Mutations in a minibinder against a bacterial transcriptional repressor

The target is a bacterial transcriptional repressor.

Target sequence: MSDPISRFEEIVKRLKEKGYRLTPQRLAVAKILSMSDEHPGAEEIYRKVKGRFPSTSLATIYKTVHLLKEMGEVMELGFPNDTHRYDGARSHPHPHLICTKCRKIIDVDVPALSGVSEQLAQKTGYQVVHHRLDFFGLCPNCQRRNRRACLTDRKSL

Starting binder sequence: GNPDPMDEDEKKDLKMQILALKRMLRKGIISKEKYNRLIRIFKKYHGGPISDFDIDAIDVSDEEIEKYEEMLKKFDMDEFIELLEKPQ

Backbone model:
């Protein structure tokens, strides 16, 4: 079970610890990202916050997201172009499963990863601060659509 | 000094929030006690001492302030106060 309220309060605690300003707009961004059912992009975050805080600029959104990324509370997802999306639902790096057809993203748990950063640090002497692991495939809906396309293009035996 | 300085948009936003809170106090929408707690939180978490920003130099419209008042009426102020008054 996801606990978005507990995650939001954790992010607020981290902001306090780092001495960052805690404004209603920044809290709104943190709350949206802590409830990351859809892994929103900056434009979606901006639209939601602007609707409640009329002087909000897109720059304010990016500044807030940047702070959360630097704190390790939010992961940036997607390609290097302007289609970046964000995930703040968990306090630690975790894998994502991405549908290559409809671009849906889900969060997944891979328990084996819990020790990998530690092993790499032991082997290399690096302090491991972050990681990213994405899996690409077809979601169940796209699998059904793909099967339907194959059946309408029947193969003789 | 300040690891998280306010830019001009953030200064304007703070001015509008303070002015909106003052209007809500005058209208009786919030108590003086709640107003004082919110102002303390803003002073603590919006940067250095209140003398570090010049609210009078920042141009805001009455329309912008009114929009902030409407936002603050819908905002869970009690949750915000509880969240930010606790030491961490």
């Amino acid at each position: 079970m996801s606990d978005p309220i507990s995650r939001f309060e954790e992010i607020v605690k981290r902001l306090k610890e780092k001495g960052y300003r805690l404004t209603p707009q920044r809290l709104a961004v943190a709350k949206i990202l802590s409830m990351s059912d859809e892994h929103p992009g900056a434009e979606e975050i901006y639209r939601k916050v602007k609707g409640r805080f009329p002087s909000t600029s897109l720059a304010t959104i990016y500044k807030t997201v940047h702070l959360l990324k630097e704190m390790g509370e939010v992961m940036e997802l997607g390609f290097p172009n302007d289609t970046h999306r964000y995930d703040g639902a968990r306090s630690h790096p975790h894998p994502h499963l991405i549908c290559t057809k409809c671009r849906k993203i889900i969060d997944v748990d891979v328990p084996a990863l819990s020790g990998v950063s530690e092993q790499l640090a032991q082997k290399t002497g690096y302090q491991v601060v972050h990681h990213r692991l994405d899996f690409f495939g077809l979601c169940p809906n796209c699998q059904r659509r793909n099967r339907r396309a194959c059946l309408t293009d029947r193969k003789s035996l | 000094g300040n690891p998280d300085p306010m830019d001009e948009d953030e200064k304007k936003d703070l001015k509008m929030q303070i002015l909106a809170l003052k209007r809500m106090l005058r209208k009786g929408i919030i108590s003086k006690e709640k107003y004082n707690r919110l102002i303390r939180i803003f002073k603590k978490y919006h940067g250095g001492p209140i003398s570090d920003f010049d609210i009078d130099a920042i141009d805001v419209s009455d329309e912008e302030i009114e929009k902030y008042e409407e936002m603050l009426k819908k905002f869970d102020m009690d949750e915000f106060i509880e969240l930010l008054e606790k030491p961490q």

Every structure and binding outcome described here is computed, not measured.

The first design mutates the binder at Asp4Glu, Glu10Leu and Leu83Pro. Asp4 and Glu10 both form salt bridges with target Arg21 and Arg26, Glu10 also reaches target Lys63, and Leu83 rests on target Phe8 and Val12. Evaluated together, the mutations greatly hurt predicted binding. No reliable bound arrangement emerges, so the cause is uncertain, although leucine removes a complementary charge and proline may disrupt its helix.

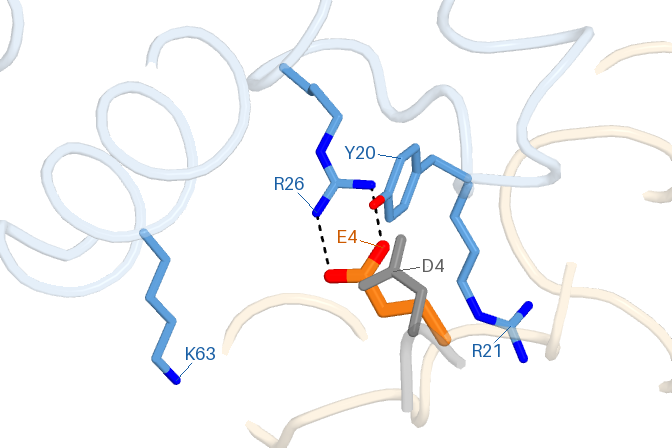
Asp4Glu near target Tyr20, Arg21, Arg26 and Lys63, with the old side chain gray, the new one orange and target residues blue. The close-ups each come from a single predicted structure, whose polar contacts are dashed; the text goes by what most predictions agree on, which may be fewer bonds.

The next design pairs Lys74Gly with Glu79Tyr. Binder Lys74 grazes target Arg52, and Glu79 forms a salt bridge with target Lys31. The modeled complex suggests that the pair tightens binding. Tyr79 lies against target Phe8 and hydrogen-bonds to target Glu9, while Gly74 makes no lasting contact. Aromatic packing may outweigh the lost ion pair, and removing a lysine near an arginine may also help. This design becomes the parent sequence, the best so far and the basis for further mutation.

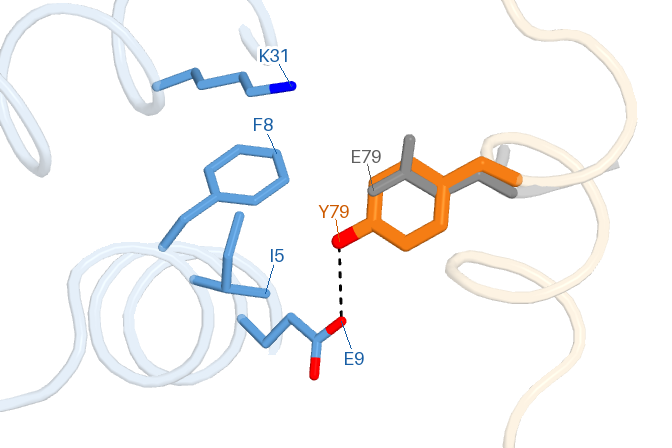
Glu79Tyr with target Ile5, Phe8, Glu9 and Lys31.

Glu10Asp, Tyr45Met, Tyr68Phe and Tyr79Pro follow. Binder Glu10 pairs with target Arg21 and Lys63, Tyr45 lies on target Lys16 and Leu22, Tyr68 hydrogen-bonds to target Ser55, and Tyr79 holds its new site. Predicted affinity declines steeply from the parent sequence. The binder cannot be placed with confidence, but a shortened acid, lost hydroxyls and a proline within a helix are all plausible liabilities.

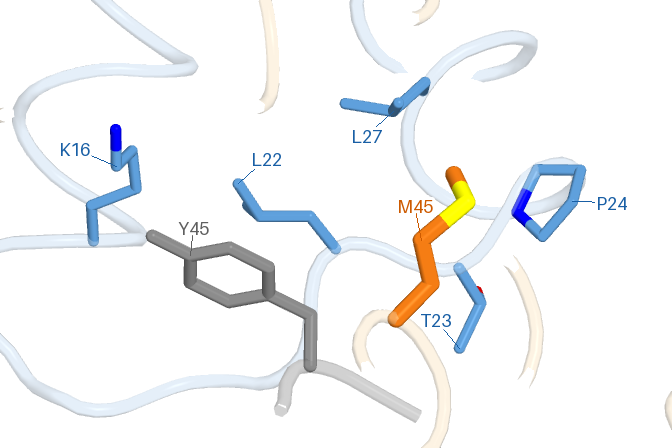
Tyr45Met with target Lys16, Leu22, Thr23, Pro24 and Leu27.

Another design combines Asn2Leu, His46Gln and Lys86Arg. Binder Asn2 has no stable partner, His46 touches target Leu22, Thr23 and Pro24, and Lys86 engages target Glu9 and Lys16. The predicted effect on binding is an improvement. Leu2 packs against target Tyr20, Leu67 and Glu70, Gln46 retains only target Thr23, and Arg86 preserves the lysine's interactions. The added surface at position 2 is a possible explanation, and all three mutations enter the parent sequence.

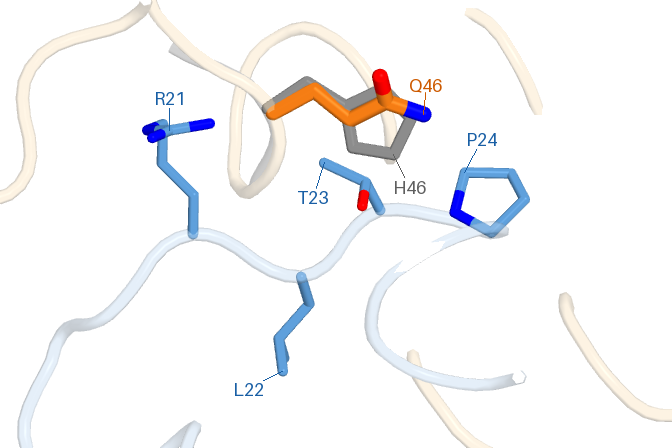
His46Gln with target Arg21, Leu22, Thr23 and Pro24.

Leu2Arg, Glu10Met and Tyr45Phe alter that leucine, the acid paired with target Arg21 and Lys63, and the ring on target Lys16 and Leu22. With these mutations, predicted binding weakens. Phe45 keeps the tyrosine's contacts, but Met10 forms no salt bridges, Arg2 sits close to the like charge of target Arg21, and binder Asp4 loses its ion pair with that arginine. A poorer charge match is the likely cause, and the parent sequence stands.

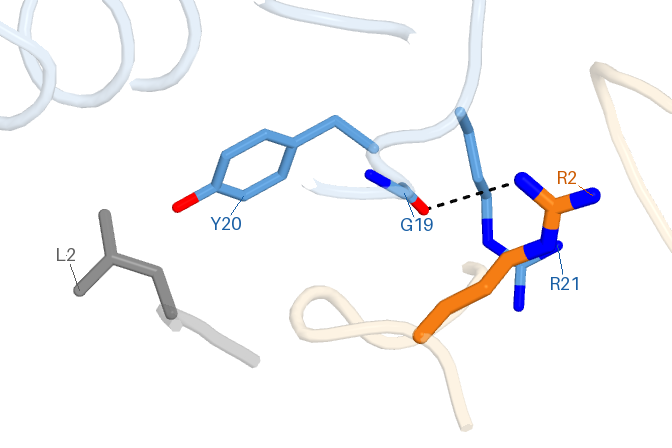
Leu2Arg near target Gly19, Tyr20 and Arg21, with the old binder superimposed on the new pose.

The next mutations are Met16Leu, Phe42Ile, Met71Ala and Phe80Tyr. Binder Met16 and Phe42 make no steady target contact, Met71 touches target Phe53, and Phe80 lies on target Pro24 and Leu27. On evaluation, the set helps predicted binding. Tyr80 stays on target Leu27 and adds a hydrogen bond to the backbone of target Leu22, Ala71 still reaches target Phe53, and binder Tyr68 bonds to target Gln25. These polar contacts may contribute, even as Leu2 loses its hold on target Tyr20 and Leu67. All four mutations are carried forward.

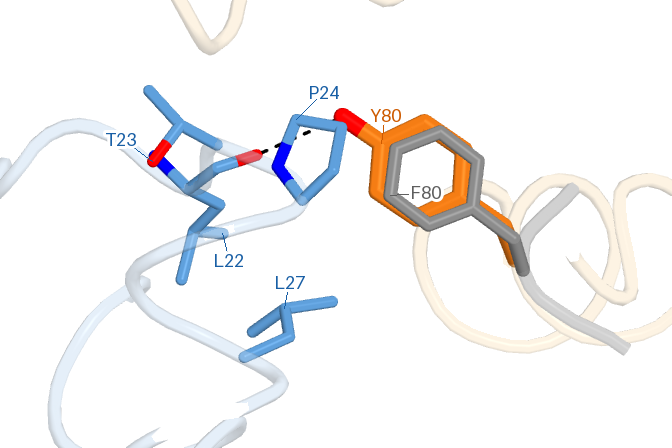
Phe80Tyr with target Leu22, Thr23, Pro24 and Leu27.

Pro3Lys, Gln17Val, Tyr80Ile and Arg86Tyr come next. Binder Pro3 brushes target Tyr20, Gln17 rests on target Pro24, Tyr80 meets target Leu22 and Leu27, and Arg86 pairs with target Glu9. The model suggests much looser binding than for the parent sequence. Ile80 scarcely reaches target Leu27 and has no hydroxyl to offer, while Tyr86 gives up the salt bridge. These losses probably exceed anything Lys3 gains by packing on target Tyr20.

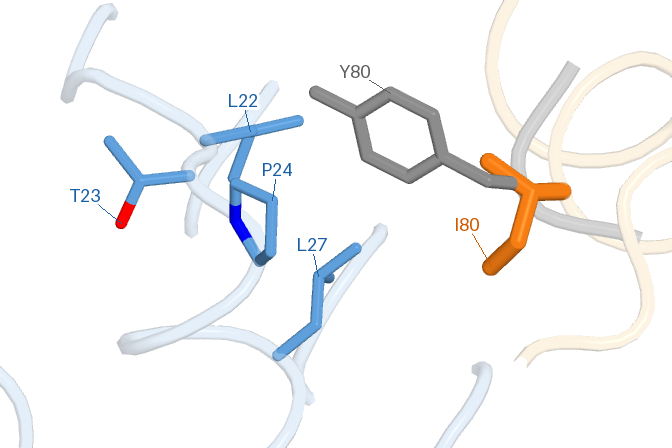
Tyr80Ile with target Leu22, Thr23, Pro24 and Leu27.

Gln17Arg, Gly74Leu and Arg86Leu replace, respectively, a side chain on target Pro24, a glycine whose backbone bonds to target Arg52, and the partner of target Glu9. Computed affinity falls below that of the parent sequence. Arg17 and Leu74 preserve their predecessors' contacts, whereas Leu86 keeps only a backbone bond to target Lys16. The missing salt bridge again offers an explanation, and Arg17 may also be unwelcome on a largely basic face.

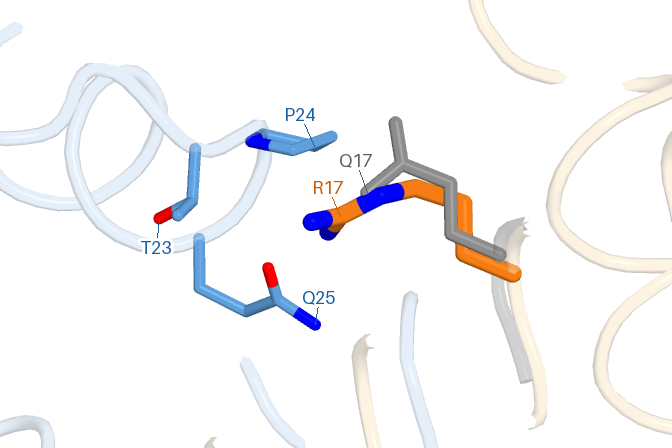
Gln17Arg with target Thr23, Pro24 and Gln25.

A further design carries Pro3Asn, Gln17Glu, Glu33Lys and Tyr45Ile. Binder Pro3 and Gln17 touch target Tyr20 and Pro24, Glu33 has no stable target partner, and Tyr45 packs against target Lys16 and Leu22, with a backbone bond to the latter. Judged against the parent sequence, the computed effect is stronger binding. Ile45 and Gln46 now both lie against target Arg21, and binder Lys67 meets target Pro54, although Tyr80 loses its hydrogen bond. Closer packing around the arginine and an extra acid at position 17 may both help. This becomes the parent sequence.

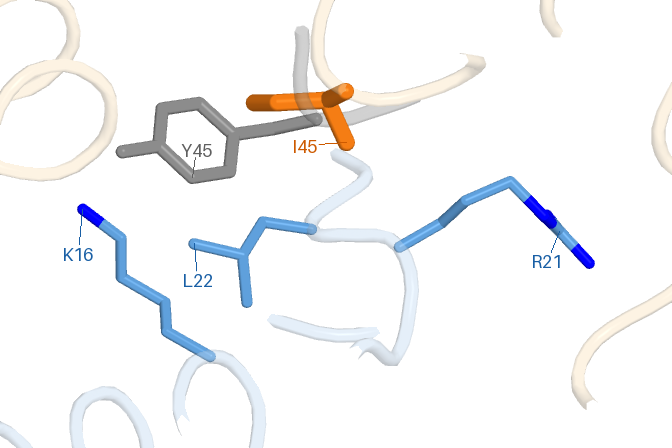
Tyr45Ile with target Lys16, Arg21 and Leu22.

Gly1Ala, Glu10Gln and Tyr79Asn are then combined. Binder Gly1 skims target Gly19, Glu10 bridges target Arg21, Arg26 and Lys63, and Tyr79 covers target Phe8 and Glu9. With this combination, predicted binding weakens sharply. Gln10 only brushes the arginines, and neither Ala1 nor Asn79 keeps a steady contact. Glutamine has nearly the shape of glutamate, which suggests that the site needs the charge, though the lost ring confounds the comparison.

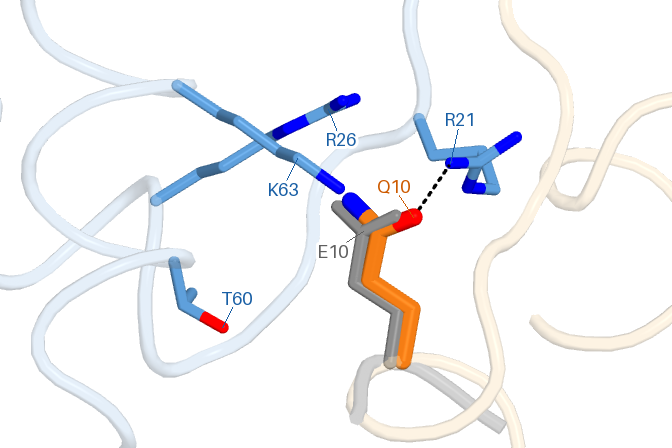
Glu10Gln with target Arg21, Arg26, Thr60 and Lys63.

Leu16Asp and Pro87Ala change binder residues that lightly touch target Ser55 and Lys16, respectively. In the computed evaluation, the pair badly hurts binding. Each new residue hydrogen-bonds to its neighbor on the target, but the binder shifts, breaking the bonds from Pro5 to target Lys63 and from Asp9 to target Ser57. Other contacts form in their place, so the contacts alone do not explain the decline. The parent sequence is retained.

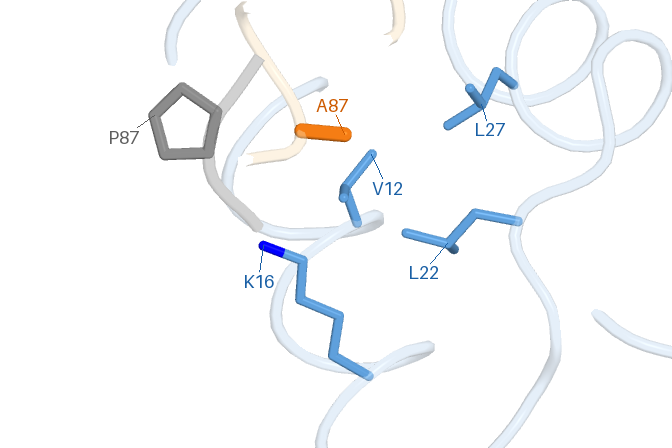
Pro87Ala near target Val12, Lys16, Leu22 and Leu27, with the old binder superimposed on the new pose.

The following design contains Asp4Gln, Asp9Gly and Phe75Gln. Binder Asp4 grips target Tyr20, Arg21 and Arg26, Asp9 bonds to target Ser57, and Phe75 packs against target Pro24 and Phe53. The modeled complex points to far looser binding than the parent sequence achieves. None of the replacements holds a steady contact, and binder Pro5 loses its backbone bonds to target Arg21 and Lys63. Polar and nonpolar anchors seem to be lost together.

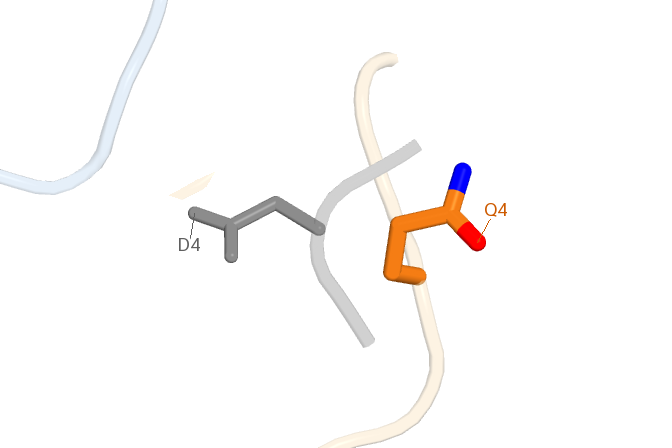
Asp4Gln, with the old binder superimposed on the new pose and no target residue near enough to draw.

Asp4Ala is next joined by Leu16Met, Gln46Trp and Glu85Asn. Binder Asp4 and Gln46 both contact target Arg21, while Leu16 and Glu85 graze target Ser55 and Lys16. Predicted affinity drops far below that of the parent sequence. Ala4 retains just a backbone bond to target Arg21, and binder Pro5 and Met6 let go of that residue. New packing by Trp46 and Met16 apparently cannot compensate, suggesting that the aspartate organizes the surrounding loop.

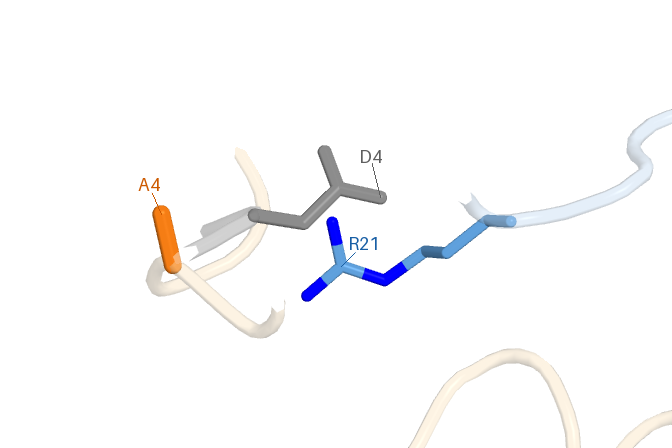
Asp4Ala near target Arg21, with the old binder superimposed on the new pose.

Another design introduces Asp7Gln, Glu17Asp, Lys67Gly and Tyr79Asn. Binder Asp7 pairs with target Lys63, Glu17 and Lys67 rest on target Pro24 and Pro54, and Tyr79 lies on target Phe8 and Glu9. The predicted effect is a large reduction in binding, and the parent sequence stays. The modeled placement is too uncertain to interpret, but losing a charge and a ring while putting glycine in a helix could each be costly.

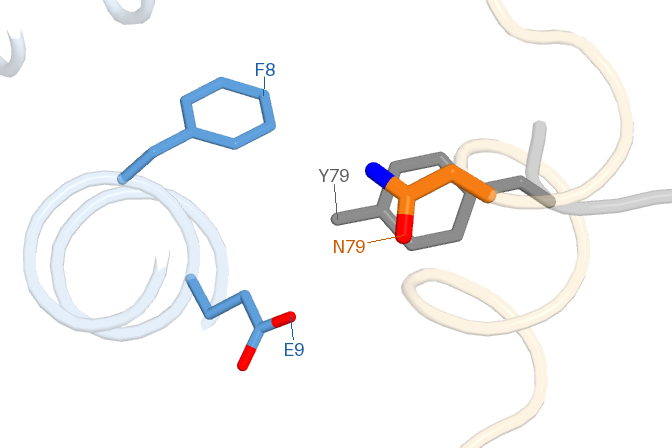
Tyr79Asn with target Phe8 and Glu9.

Asp4Arg, Glu10Lys, Leu16Glu and Gln46Asn change both acids facing target Arg21 and Arg26, the leucine near target Ser55, and the glutamine on target Arg21. With these, expected binding is far weaker than for the parent sequence. No dependable complex is obtained. Repulsion is the natural inference, since two positive side chains would now face the target's basic cluster.

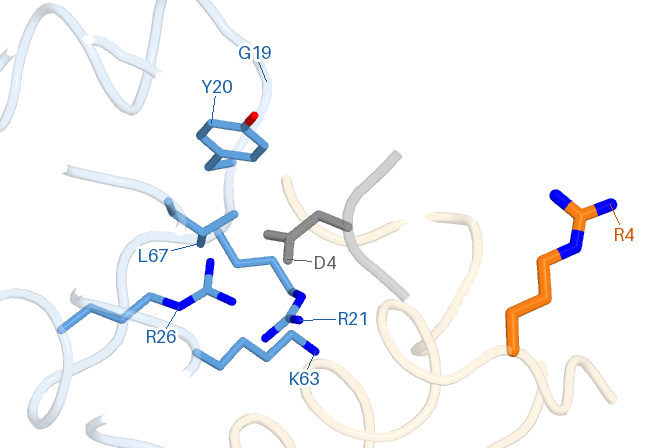
Asp4Arg near target Tyr20, Arg21, Arg26 and Lys63, with the variant superimposed on the earlier design's pose.

Glu10Asp and Tyr79Glu revisit the binder's partner for target Arg21, Arg26 and Lys63 and its ring on target Phe8 and Glu9. When evaluated, they hurt predicted binding, so the parent sequence remains. Asp10 still pairs with target Arg21 and Lys63 but misses Arg26, and Glu79 finds no steady partner. The shorter acid may lack reach, and glutamate seems a poor substitute for a ring beside an acidic target residue.

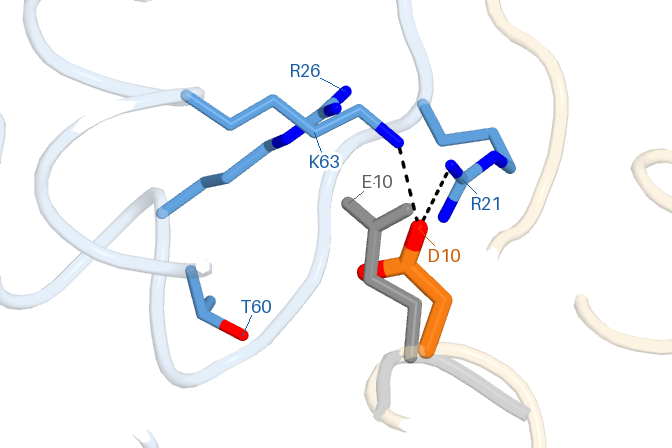
Glu10Asp with target Arg21, Arg26, Thr60 and Lys63.

Tyr68Leu and Phe75Leu replace two binder rings that pack against target Phe53. Tyr68 also bonds to target Gln25, and Phe75 touches target Pro24. The model indicates much looser binding relative to the parent sequence. Leu68 only grazes target Phe53, and Leu75 only target Arg52. Hydrophobicity alone appears insufficient here, as leucine offers neither a broad aromatic face nor a hydroxyl.

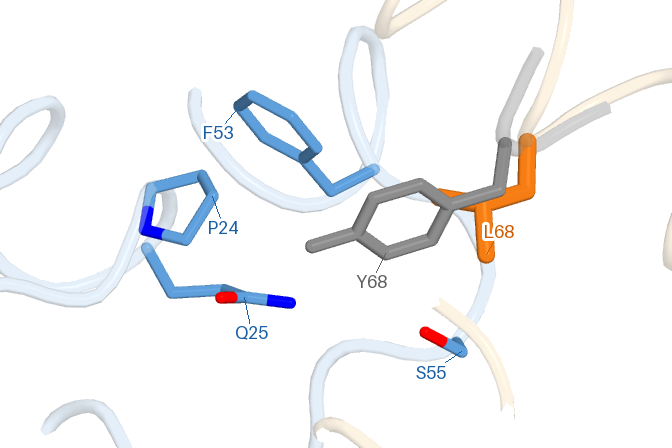
Tyr68Leu with target Pro24, Gln25, Phe53 and Ser55.

Met6Tyr, Gln46Trp, Tyr79Asn and Arg86Tyr alter two binder residues on target Arg21 and two that engage target Glu9. Computed affinity declines markedly from the parent sequence. Trp46 remains on target Arg21, but Tyr6 merely brushes it, Asn79 loses steady contact, and Tyr86 keeps only its backbone bond to target Lys16. Abandoning target Phe8 and Glu9 at these positions probably accounts for part of the loss.

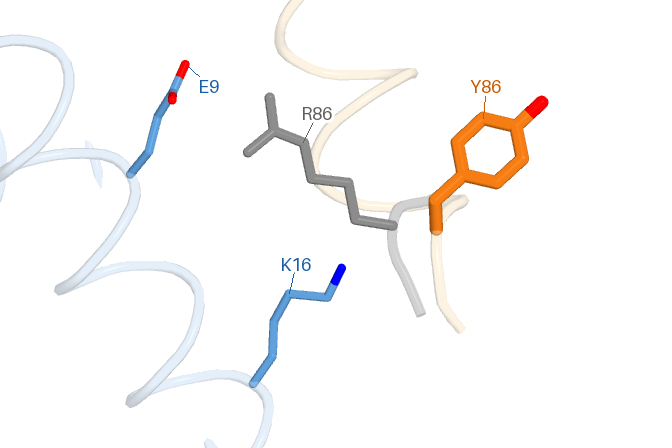
Arg86Tyr with target Glu9 and Lys16.

The best design overall is therefore the one completed by Pro3Asn, Gln17Glu, Glu33Lys and Tyr45Ile. It also carries Asn2Leu, Met16Leu, Phe42Ile, His46Gln, Met71Ala, Lys74Gly, Glu79Tyr, Phe80Tyr and Lys86Arg. Its interface is modeled with confidence, and it is predicted to bind far better than the starting binder.

Final binder sequence: GLNDPMDEDEKKDLKLEILALKRMLRKGIISKKKYNRLIRIIKKIQGGPISDFDIDAIDVSDEEIEKYEEALKGFDMDYYIELLERPQ

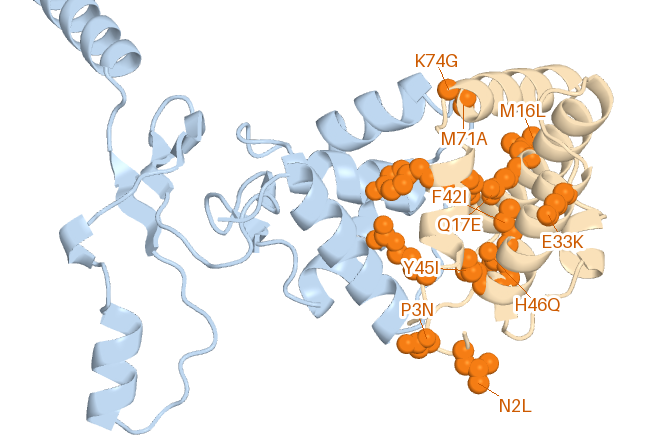
The final complex, with the target pale blue, the binder pale orange and side chains that differ from the start shown as orange spheres.

Because mutations always come in groups, the preferences at single positions remain inferences. The predictions favor acids facing target Arg21, Arg26 and Lys63, specifically aspartate at binder position 4 and glutamate at 10, supported by Asp7. Every design that replaces Asp4 or Glu10 fares worse, even when the charge is preserved. Binder Ile45 and Gln46 pack around the same Arg21, while Asp9 and Asp13 supply hydrogen bonds to target Ser57 and Ser55.

Elsewhere, the predictions favor aromatic rings: binder Tyr68 and Phe75 against target Phe53, Tyr79 against target Phe8 and Glu9, and Tyr80 against target Leu27. Leucines at binder positions 83 and 84 cover target Phe8 and Leu22, and a basic residue at 86 pairs with target Glu9. The predictions disfavor neutral or positive replacements for the key acids, smaller side chains in place of those four rings, uncharged residues at 86, acids at 16, and prolines in the binder helix that carries positions 79 to 84.